# Mutations at the interface of a nanobody designed against Ycf54

An arginine on a helix of Ycf54, the target protein from Corallinales, stood out at the nanobody's site, with a glutamate one turn before it and a methionine one turn after. Two adjacent phenylalanines, a short strand and the C-terminal loop also belonged to the site. All structures and outcomes here were computed, and none was measured.

Target sequence: MKRYYFLIATTDFLFFQEPIEEILRERMRHYLSIEKSLDFCLTTNLDFLDTPSLKQIKENIVTPSAAVVSLNPKFIDWLKLRVRYGITGSFTSLSFQQQNSILLVS

Starting nanobody: EVQLQESGGGLVQAGGSLRLSCAASGSVSSILYGGWYRQAPGKQREVVAVIFRSGRTFYVDSVKGRFTISRDNAKNTVYLQMNSLKPEDTAVYYCNVLVSGPGGRNEWGKGTLVTVSS

The predicted pose of the binder on its target:
Amino acid sequence: MKRYYFLIATTDFLFFQEPIEEILRERMRHYLSIEKSLDFCLTTNLDFLDTPSLKQIKENIVTPSAAVVSLNPKFIDWLKLRVRYGITGSFTSLSFQQQNSILLVS
Amino acid sequence: EVQLQESGGGLVQAGGSLRLSCAASGSVSSILYGGWYRQAPGKQREVVAVIFRSGRTFYVDSVKGRFTISRDNAKNTVYLQMNSLKPEDTAVYYCNVLVSGPGGRNEWGKGTLVTVSS
């Protein structure tokens, strides 16, 4: 079981704002340069909010939304500070990696 | 509901080329980003290439200069041109696209086998 950290924002913000794409590409390039497996993804699948601890967040999502999800809490914290937007949190899962293969575990 | 169909895999000799296609159908307004991933027997699925909404791309180092990802927005299709194939490229290749529209989510294809013989 692993703990995942997320930032949720509108689909428009996450996909149509060029700085987000560049941040994610540079993060992927950085991980390759240090031979580290990728540990984040960008997804519109928010089923991880279907837990009791995250029910309040799920109920407050009223627009099409997406998430950056990562095993690295410092990346999510940094991302939140950089974009000054979105809802952050965490969850545990046994199955999330199998459903979202962009996340790699070393 | 969205469905993905990969095609273009097969058996090829080392040094050969293949072009994979991943067509999204169903309730698709657009592809927000797309990628190709591969899984060799007994290994975890790994990223091969990603193309973002802007058209900018990312490649794993082992395929740079040999593989090219592209997209056709009118056909809602993502392509992977694979040149100078090596036996190490043998794997099941999966596309994953993030789509907009009703029920938008990351969708995975069923996979297409690429076998590169020495």

Numbering is sequential along each chain and follows no antibody scheme. In the starting model, that arginine, Arg25, lay against binder Phe52 and Arg56 in CDR2, while CDR1 and CDR3 met target Phe15. Each variant was made from, and compared with, the best design so far, called the parent sequence.

## 1. R56Y

R56Y was predicted to be a large regression from the parent sequence. Binder Arg56 had rested against target Arg25 despite their like charges. Tyrosine removed that repulsion, but the nanobody could no longer be placed reliably, so the contacts offered no explanation.

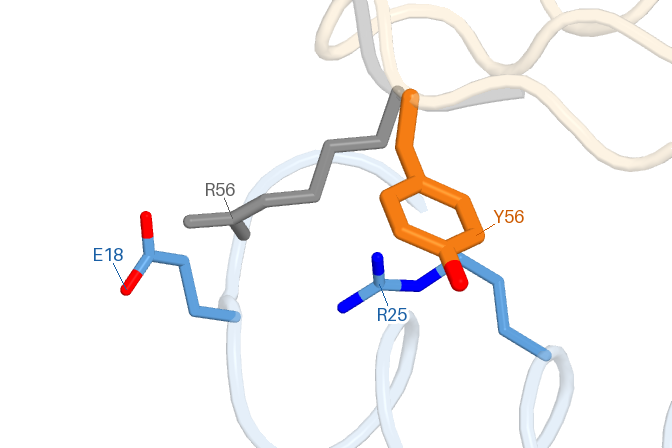
R56Y near target Glu18 and Arg25, with the old side chain gray, the new one orange and target residues blue. In every panel, a dashed line is a polar contact in that particular model; the description keeps to bonds found in a majority of the models.

## 2. L32E

L32E weakened predicted binding. Binder Leu32 in CDR1 had contacted target Phe15, and the variant had no dependable binding geometry. A carboxylate was probably a poor partner for the aromatic ring.

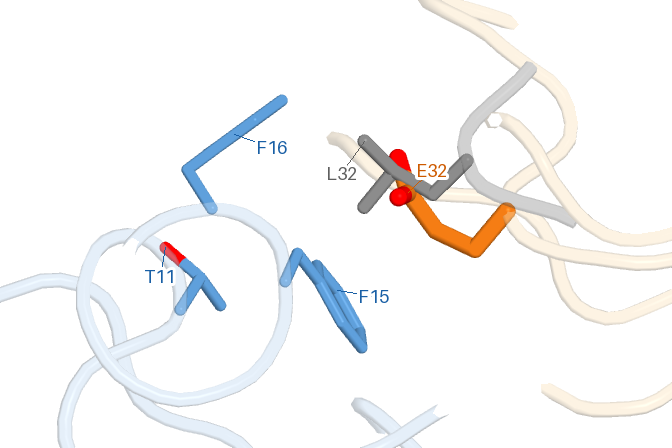
L32E beside target Thr11, Phe15 and Phe16.

## 3. N106I

For this binder, N106I greatly helped predicted binding and was carried forward. In CDR3, Asn106 had formed a hydrogen bond with target Thr43, whereas isoleucine lay against Thr43, Thr44, Asn100, Ser101 and Ile102. A branched nonpolar side chain apparently suited the space between the target's strand and C-terminal loop.

Elsewhere, binder Arg53 gained a hydrogen bond to the backbone of target Phe16 and a salt bridge with Glu18. Losses included the contact of binder Leu32 with target Phe15 and the backbone hydrogen bond from binder Gly104 to target Thr44.

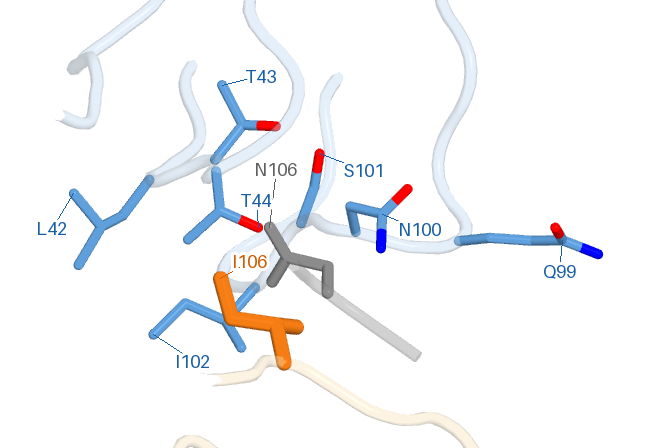
N106I among target Leu42 to Thr44 and Gln99 to Ile102.

## 4. L32P+F52I

Modelling of L32P+F52I gave severely impaired binding. Binder Leu32 had touched target Phe16, and binder Phe52 had lain against Glu21 and Arg25. No reliable complex emerged. Proline may have distorted CDR1, or the aromatic ring may have been missed, but the two effects were not separated.

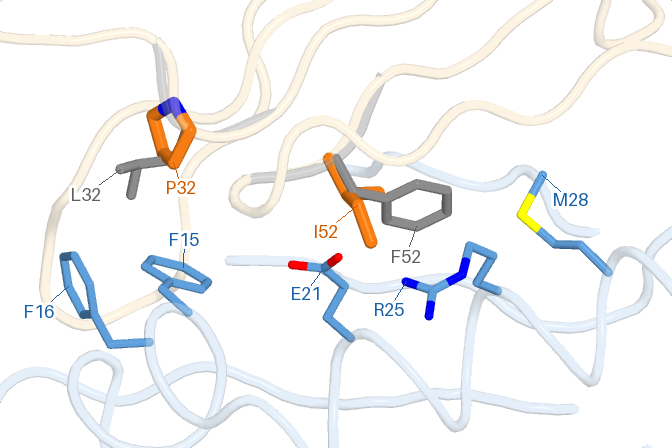
L32P+F52I laid onto the parent's pose, with target Phe15, Phe16, Glu21 and Arg25.

## 5. F52I+G103K

F52I+G103K fell far below the parent sequence in predicted binding. Binder Gly103 in CDR3 had only grazed target Thr11, Phe15 and Pro64, and the variant's placement was uncertain. Loss of binder Phe52 was shared with the previous variant, although a second mutation again obscured its role.

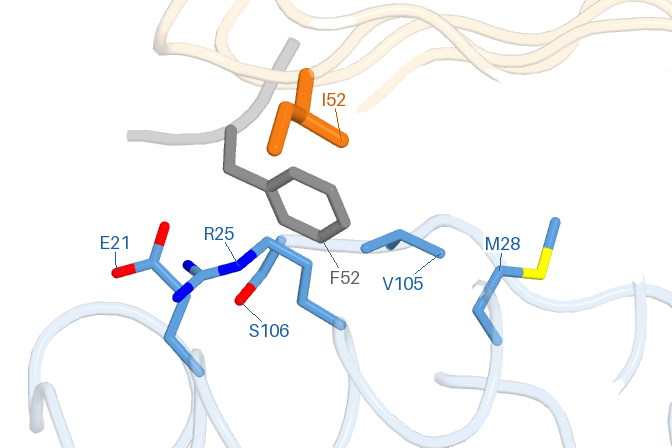
F52I with target Glu21, Arg25, Met28, Val105 and Ser106.

## 6. F52N

F52N sharply weakened predicted binding. This single mutation left no well-defined complex. The small, polar asparagine probably could not replace the broad surface that binder Phe52 had presented to target Glu21 and Arg25.

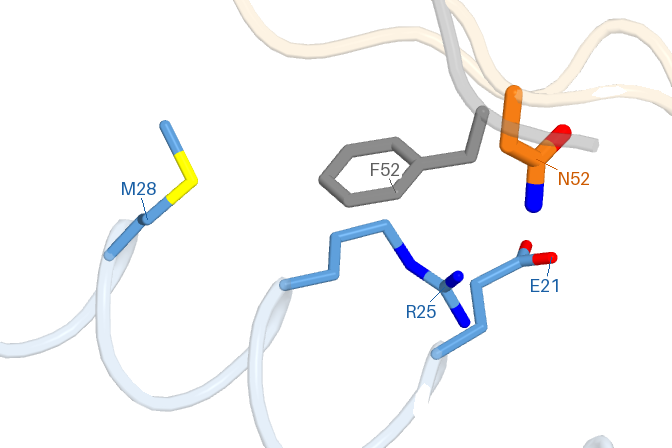
F52N laid onto the parent's pose, near target Glu21, Arg25 and Met28.

## 7. F52L

In this nanobody, F52L strongly hindered predicted binding. Leucine kept the position hydrophobic, yet it too gave no trustworthy placement. This suggested that the flat ring itself mattered, perhaps because it could lie along target Glu21 and Arg25 and attract the arginine's positive charge.

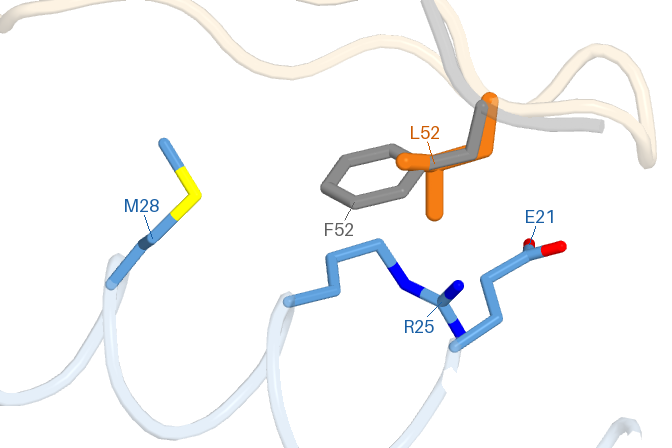
F52L superimposed on the parent's pose, beside target Glu21, Arg25 and Met28.

## 8. Y33R+R56D

The computed result for Y33R+R56D was greatly impaired binding. Binder Tyr33 in CDR1 had contacted target Ile102, and binder Arg56 had adjoined Arg25. The variant could not be positioned with confidence. A charge beside the nonpolar Ile102 was a plausible cause, but neither mutation was tested alone.

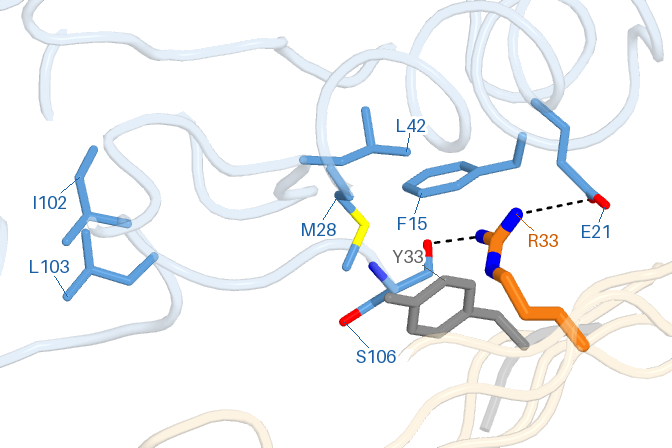
Y33R with surrounding target residues, including Phe15, Met28, Leu42 and Ile102.

## 9. R56D+R105Q

R56D+R105Q was a predicted regression from the parent sequence. Binder Asp56 replaced the like-charge pairing with salt bridges to target Arg25 and Arg29. In CDR3, Gln105 brushed target Phe15, whereas Arg105 had made no steady contact.

The nanobody also shifted, gaining some nonpolar contacts while its Leu32 and Arg53 lost their hold on target Phe16. Those losses may have outweighed the new salt bridges.

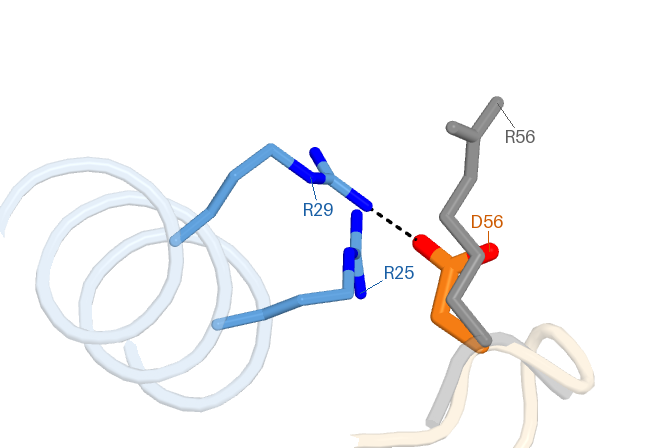
R56D with target Arg25 and Arg29, the old binder laid onto the new pose.

## 10. Y33E

Y33E was predicted to weaken binding greatly. Binder Tyr33 had leaned on target Ile102, and glutamate yielded no credible arrangement of the two chains. Together with the earlier arginine variant, this suggested that the nonpolar surroundings accommodated charge poorly.

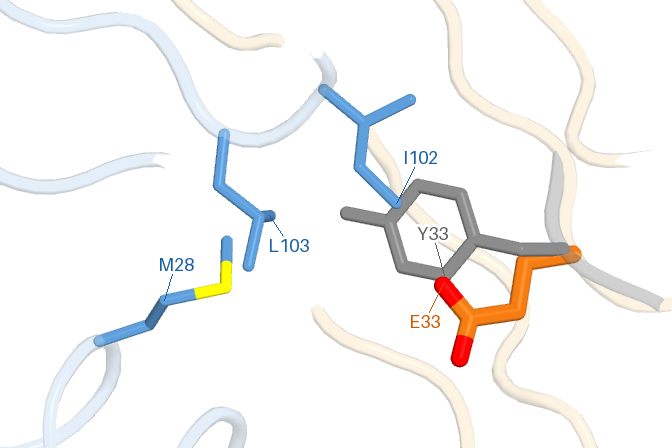
Y33E laid onto the parent's pose, near target Met28, Ile102 and Leu103.

## 11. R53K

For this binder, R53K severely hindered modelled binding. Lysine at this CDR2 position still touched target Phe16 and made a backbone hydrogen bond to Glu21, but it lost arginine's hydrogen bond to the Phe16 backbone and salt bridge with Glu18. Binder Ile106 and Trp108 also lost contact with target Ile102 and Gln99, respectively. Positive charge alone seemed insufficient without the branched guanidinium group.

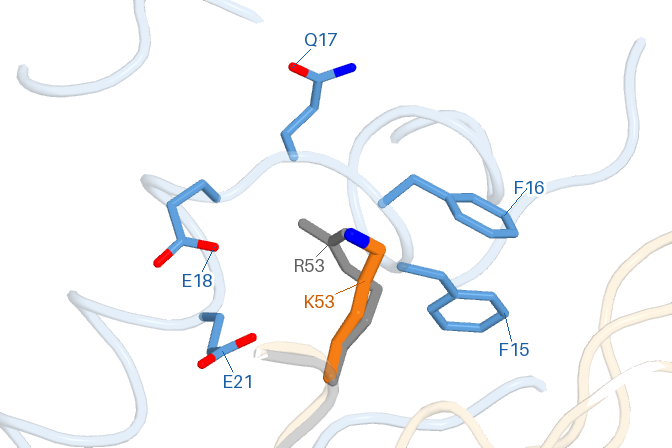
R53K beside target Phe15 to Glu18 and Glu21.

## 12. R56Y

Modelling R56Y, now alongside binder Ile106, gave greatly impaired binding. Tyrosine stayed against target Arg25 without the repulsion. However, binder Arg53 lost its hydrogen bond to the target Phe16 backbone, and binder Phe58 and Trp108 parted from target Arg29 and Gln99, respectively. The cost may therefore have arisen elsewhere in the interface.

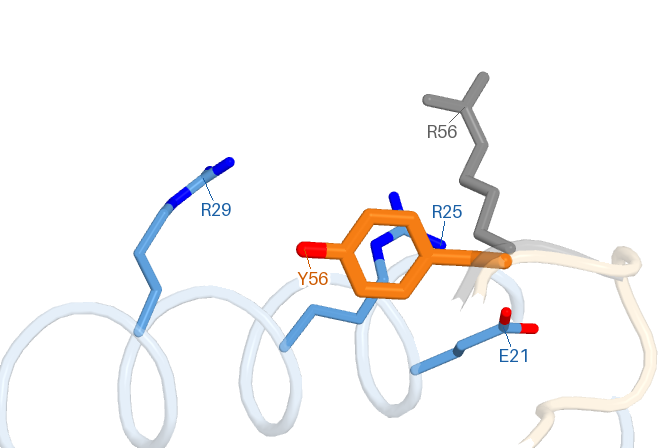
R56Y with target Glu21, Arg25 and Arg29.

## 13. R53E

R53E was computed to be a major step back from the parent sequence. It removed the binder side chain that had bonded to target Glu18 and the Phe16 backbone, and no reliable complex was found. Glutamate could not donate the same hydrogen bond and probably repelled Glu18.

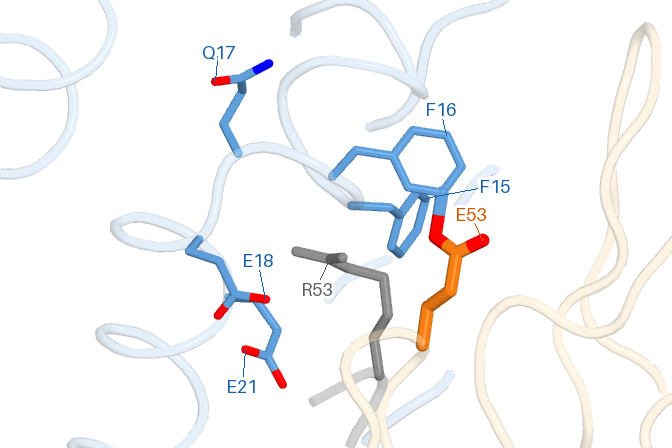
R53E near target Phe16, Glu18 and Glu21.

## 14. T57R

T57R greatly weakened predicted binding. Binder Thr57 in CDR2 had only skimmed target Arg25 and Arg29, yet the variant had no well-defined placement. Added positive charge near those arginines may have contributed, but such light contacts did not explain the size of the loss.

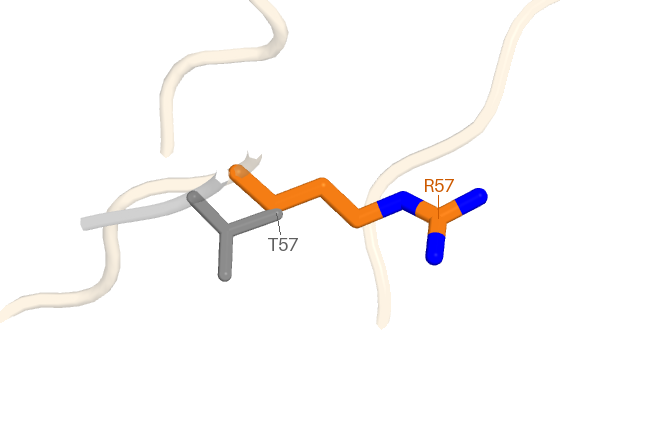
T57R, with no target residue close enough to be drawn.

## 15. F58V

In this nanobody, F58V strongly helped predicted binding and joined N106I in the parent sequence. Framework residue Phe58 had contacted target Met28, Arg29 and Leu32, whereas valine met Arg25, Met28 and Arg29. Binder Val47 newly reached target Leu32, and binder Val50 reached Met28. The smaller side chain probably let this face of the nanobody settle closer to the helix.

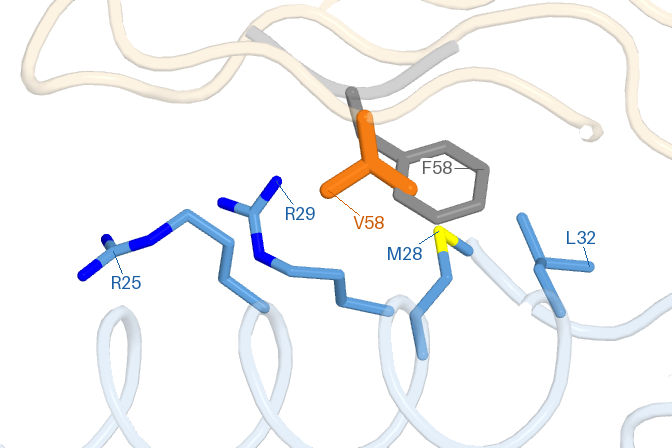
F58V against target Arg25, Met28, Arg29 and Leu32.

## 16. S54D+V58S

The prediction for S54D+V58S was severely impaired binding. Binder Ser54 in CDR2 had hydrogen-bonded to target Glu21 through both backbone and side chain, and binder Val58 had covered part of the helix. The variant's binding geometry was unresolved. Aspartate may have repelled Glu21, and serine offered less nonpolar surface to target Met28, so either could have been responsible.

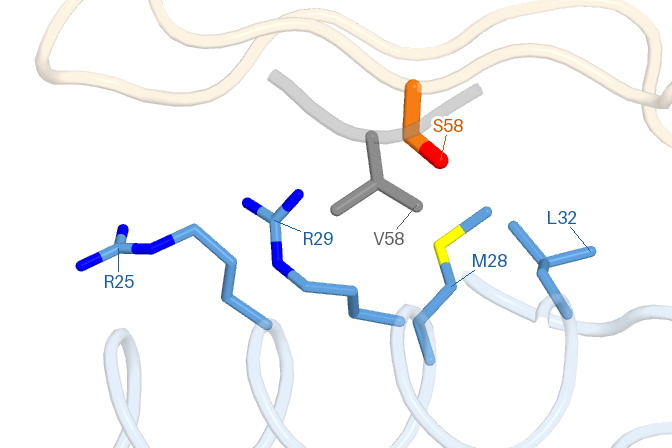
V58S beside target Arg25, Met28, Arg29 and Leu32.

## 17. L32I+R56K

L32I+R56K was a predicted improvement on the parent sequence, and both mutations were kept. Binder Ile32 reached target Phe15 as well as Phe16, while Lys56 remained against target Arg25 with the same like-charge pairing. Binder Tyr37 gained contact with target Ile102, and binder Val47 lost target Leu38. Fuller coverage of the phenylalanines was a plausible benefit, although neither mutation was isolated.

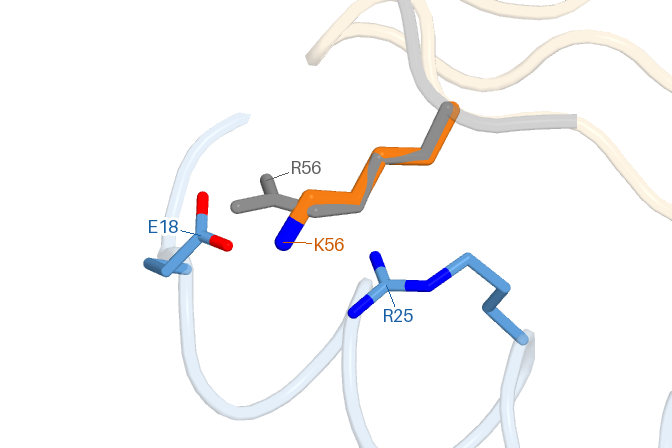
R56K near target Glu18 and Arg25.

## 18. I32R

I32R weakened computed binding. Binder Arg32 kept the contact with target Phe16 but not with Phe15, and contacts around target Ile102 to Leu104 were rearranged. As with glutamate earlier, a charged side chain appeared less suited to the phenylalanines than an aliphatic one.

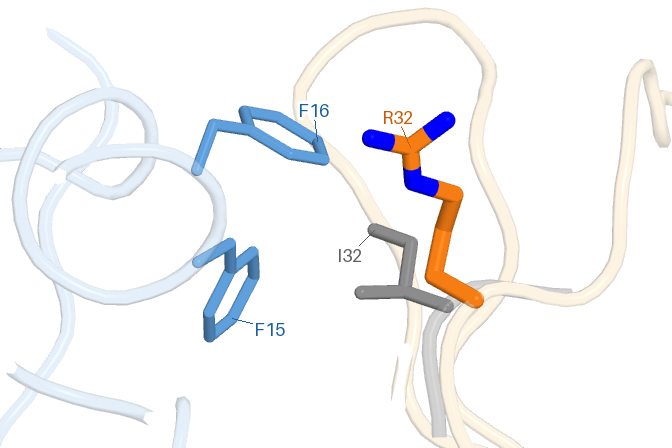
I32R beside target Phe15 and Phe16.

## Final design and preferences of the site

The best design was variant 17, carrying L32I+R56K+F58V+N106I. Its predicted binding was far better than that of the starting nanobody, and its interface was modelled with confidence.

Final sequence: EVQLQESGGGLVQAGGSLRLSCAASGSVSSIIYGGWYRQAPGKQREVVAVIFRSGKTVYVDSVKGRFTISRDNAKNTVYLQMNSLKPEDTAVYYCNVLVSGPGGRIEWGKGTLVTVSS

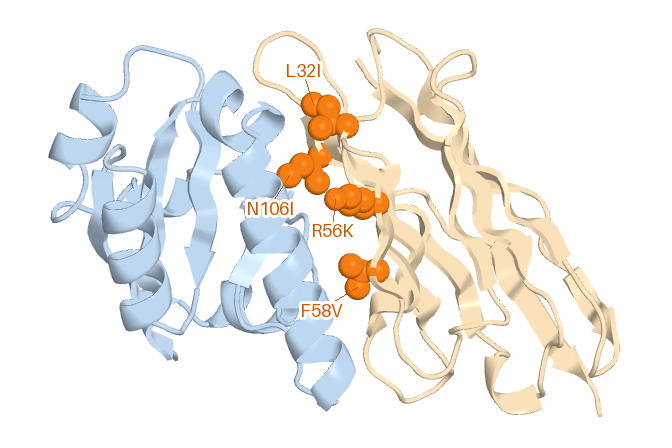
The final complex, with the target pale blue, the binder pale orange and side chains that differ from the start as orange spheres.

The predictions favored well-fitted nonpolar side chains, with the largest gains at binder positions 106 and 58. In the final model, Ile106 lay against target Thr43, Thr44 and Leu104 to Ser106, and the compact Val58 met target Met28 and Arg29. In CDR1, the preferred residues were an aliphatic one at position 32, facing target Phe15 and Phe16, and tyrosine at 33, facing Leu42 and Leu104.

In CDR2, the predictions favored keeping the ring of Phe52 against target Glu21 and Arg25, and Arg53 at the backbone of target Phe16. Binder Ser54 retained its hydrogen bonds to Glu21, though it was never mutated alone. The best designs had arginine or lysine at position 56, despite the nearby target Arg25.

The models disfavored charge at binder positions 32 and 33, nonaromatic residues at 52, lysine or glutamate at 53, tyrosine at 56 and arginine at 57. Removing an apparent repulsion or adding salt bridges brought no predicted gain in variants that also lost established contacts.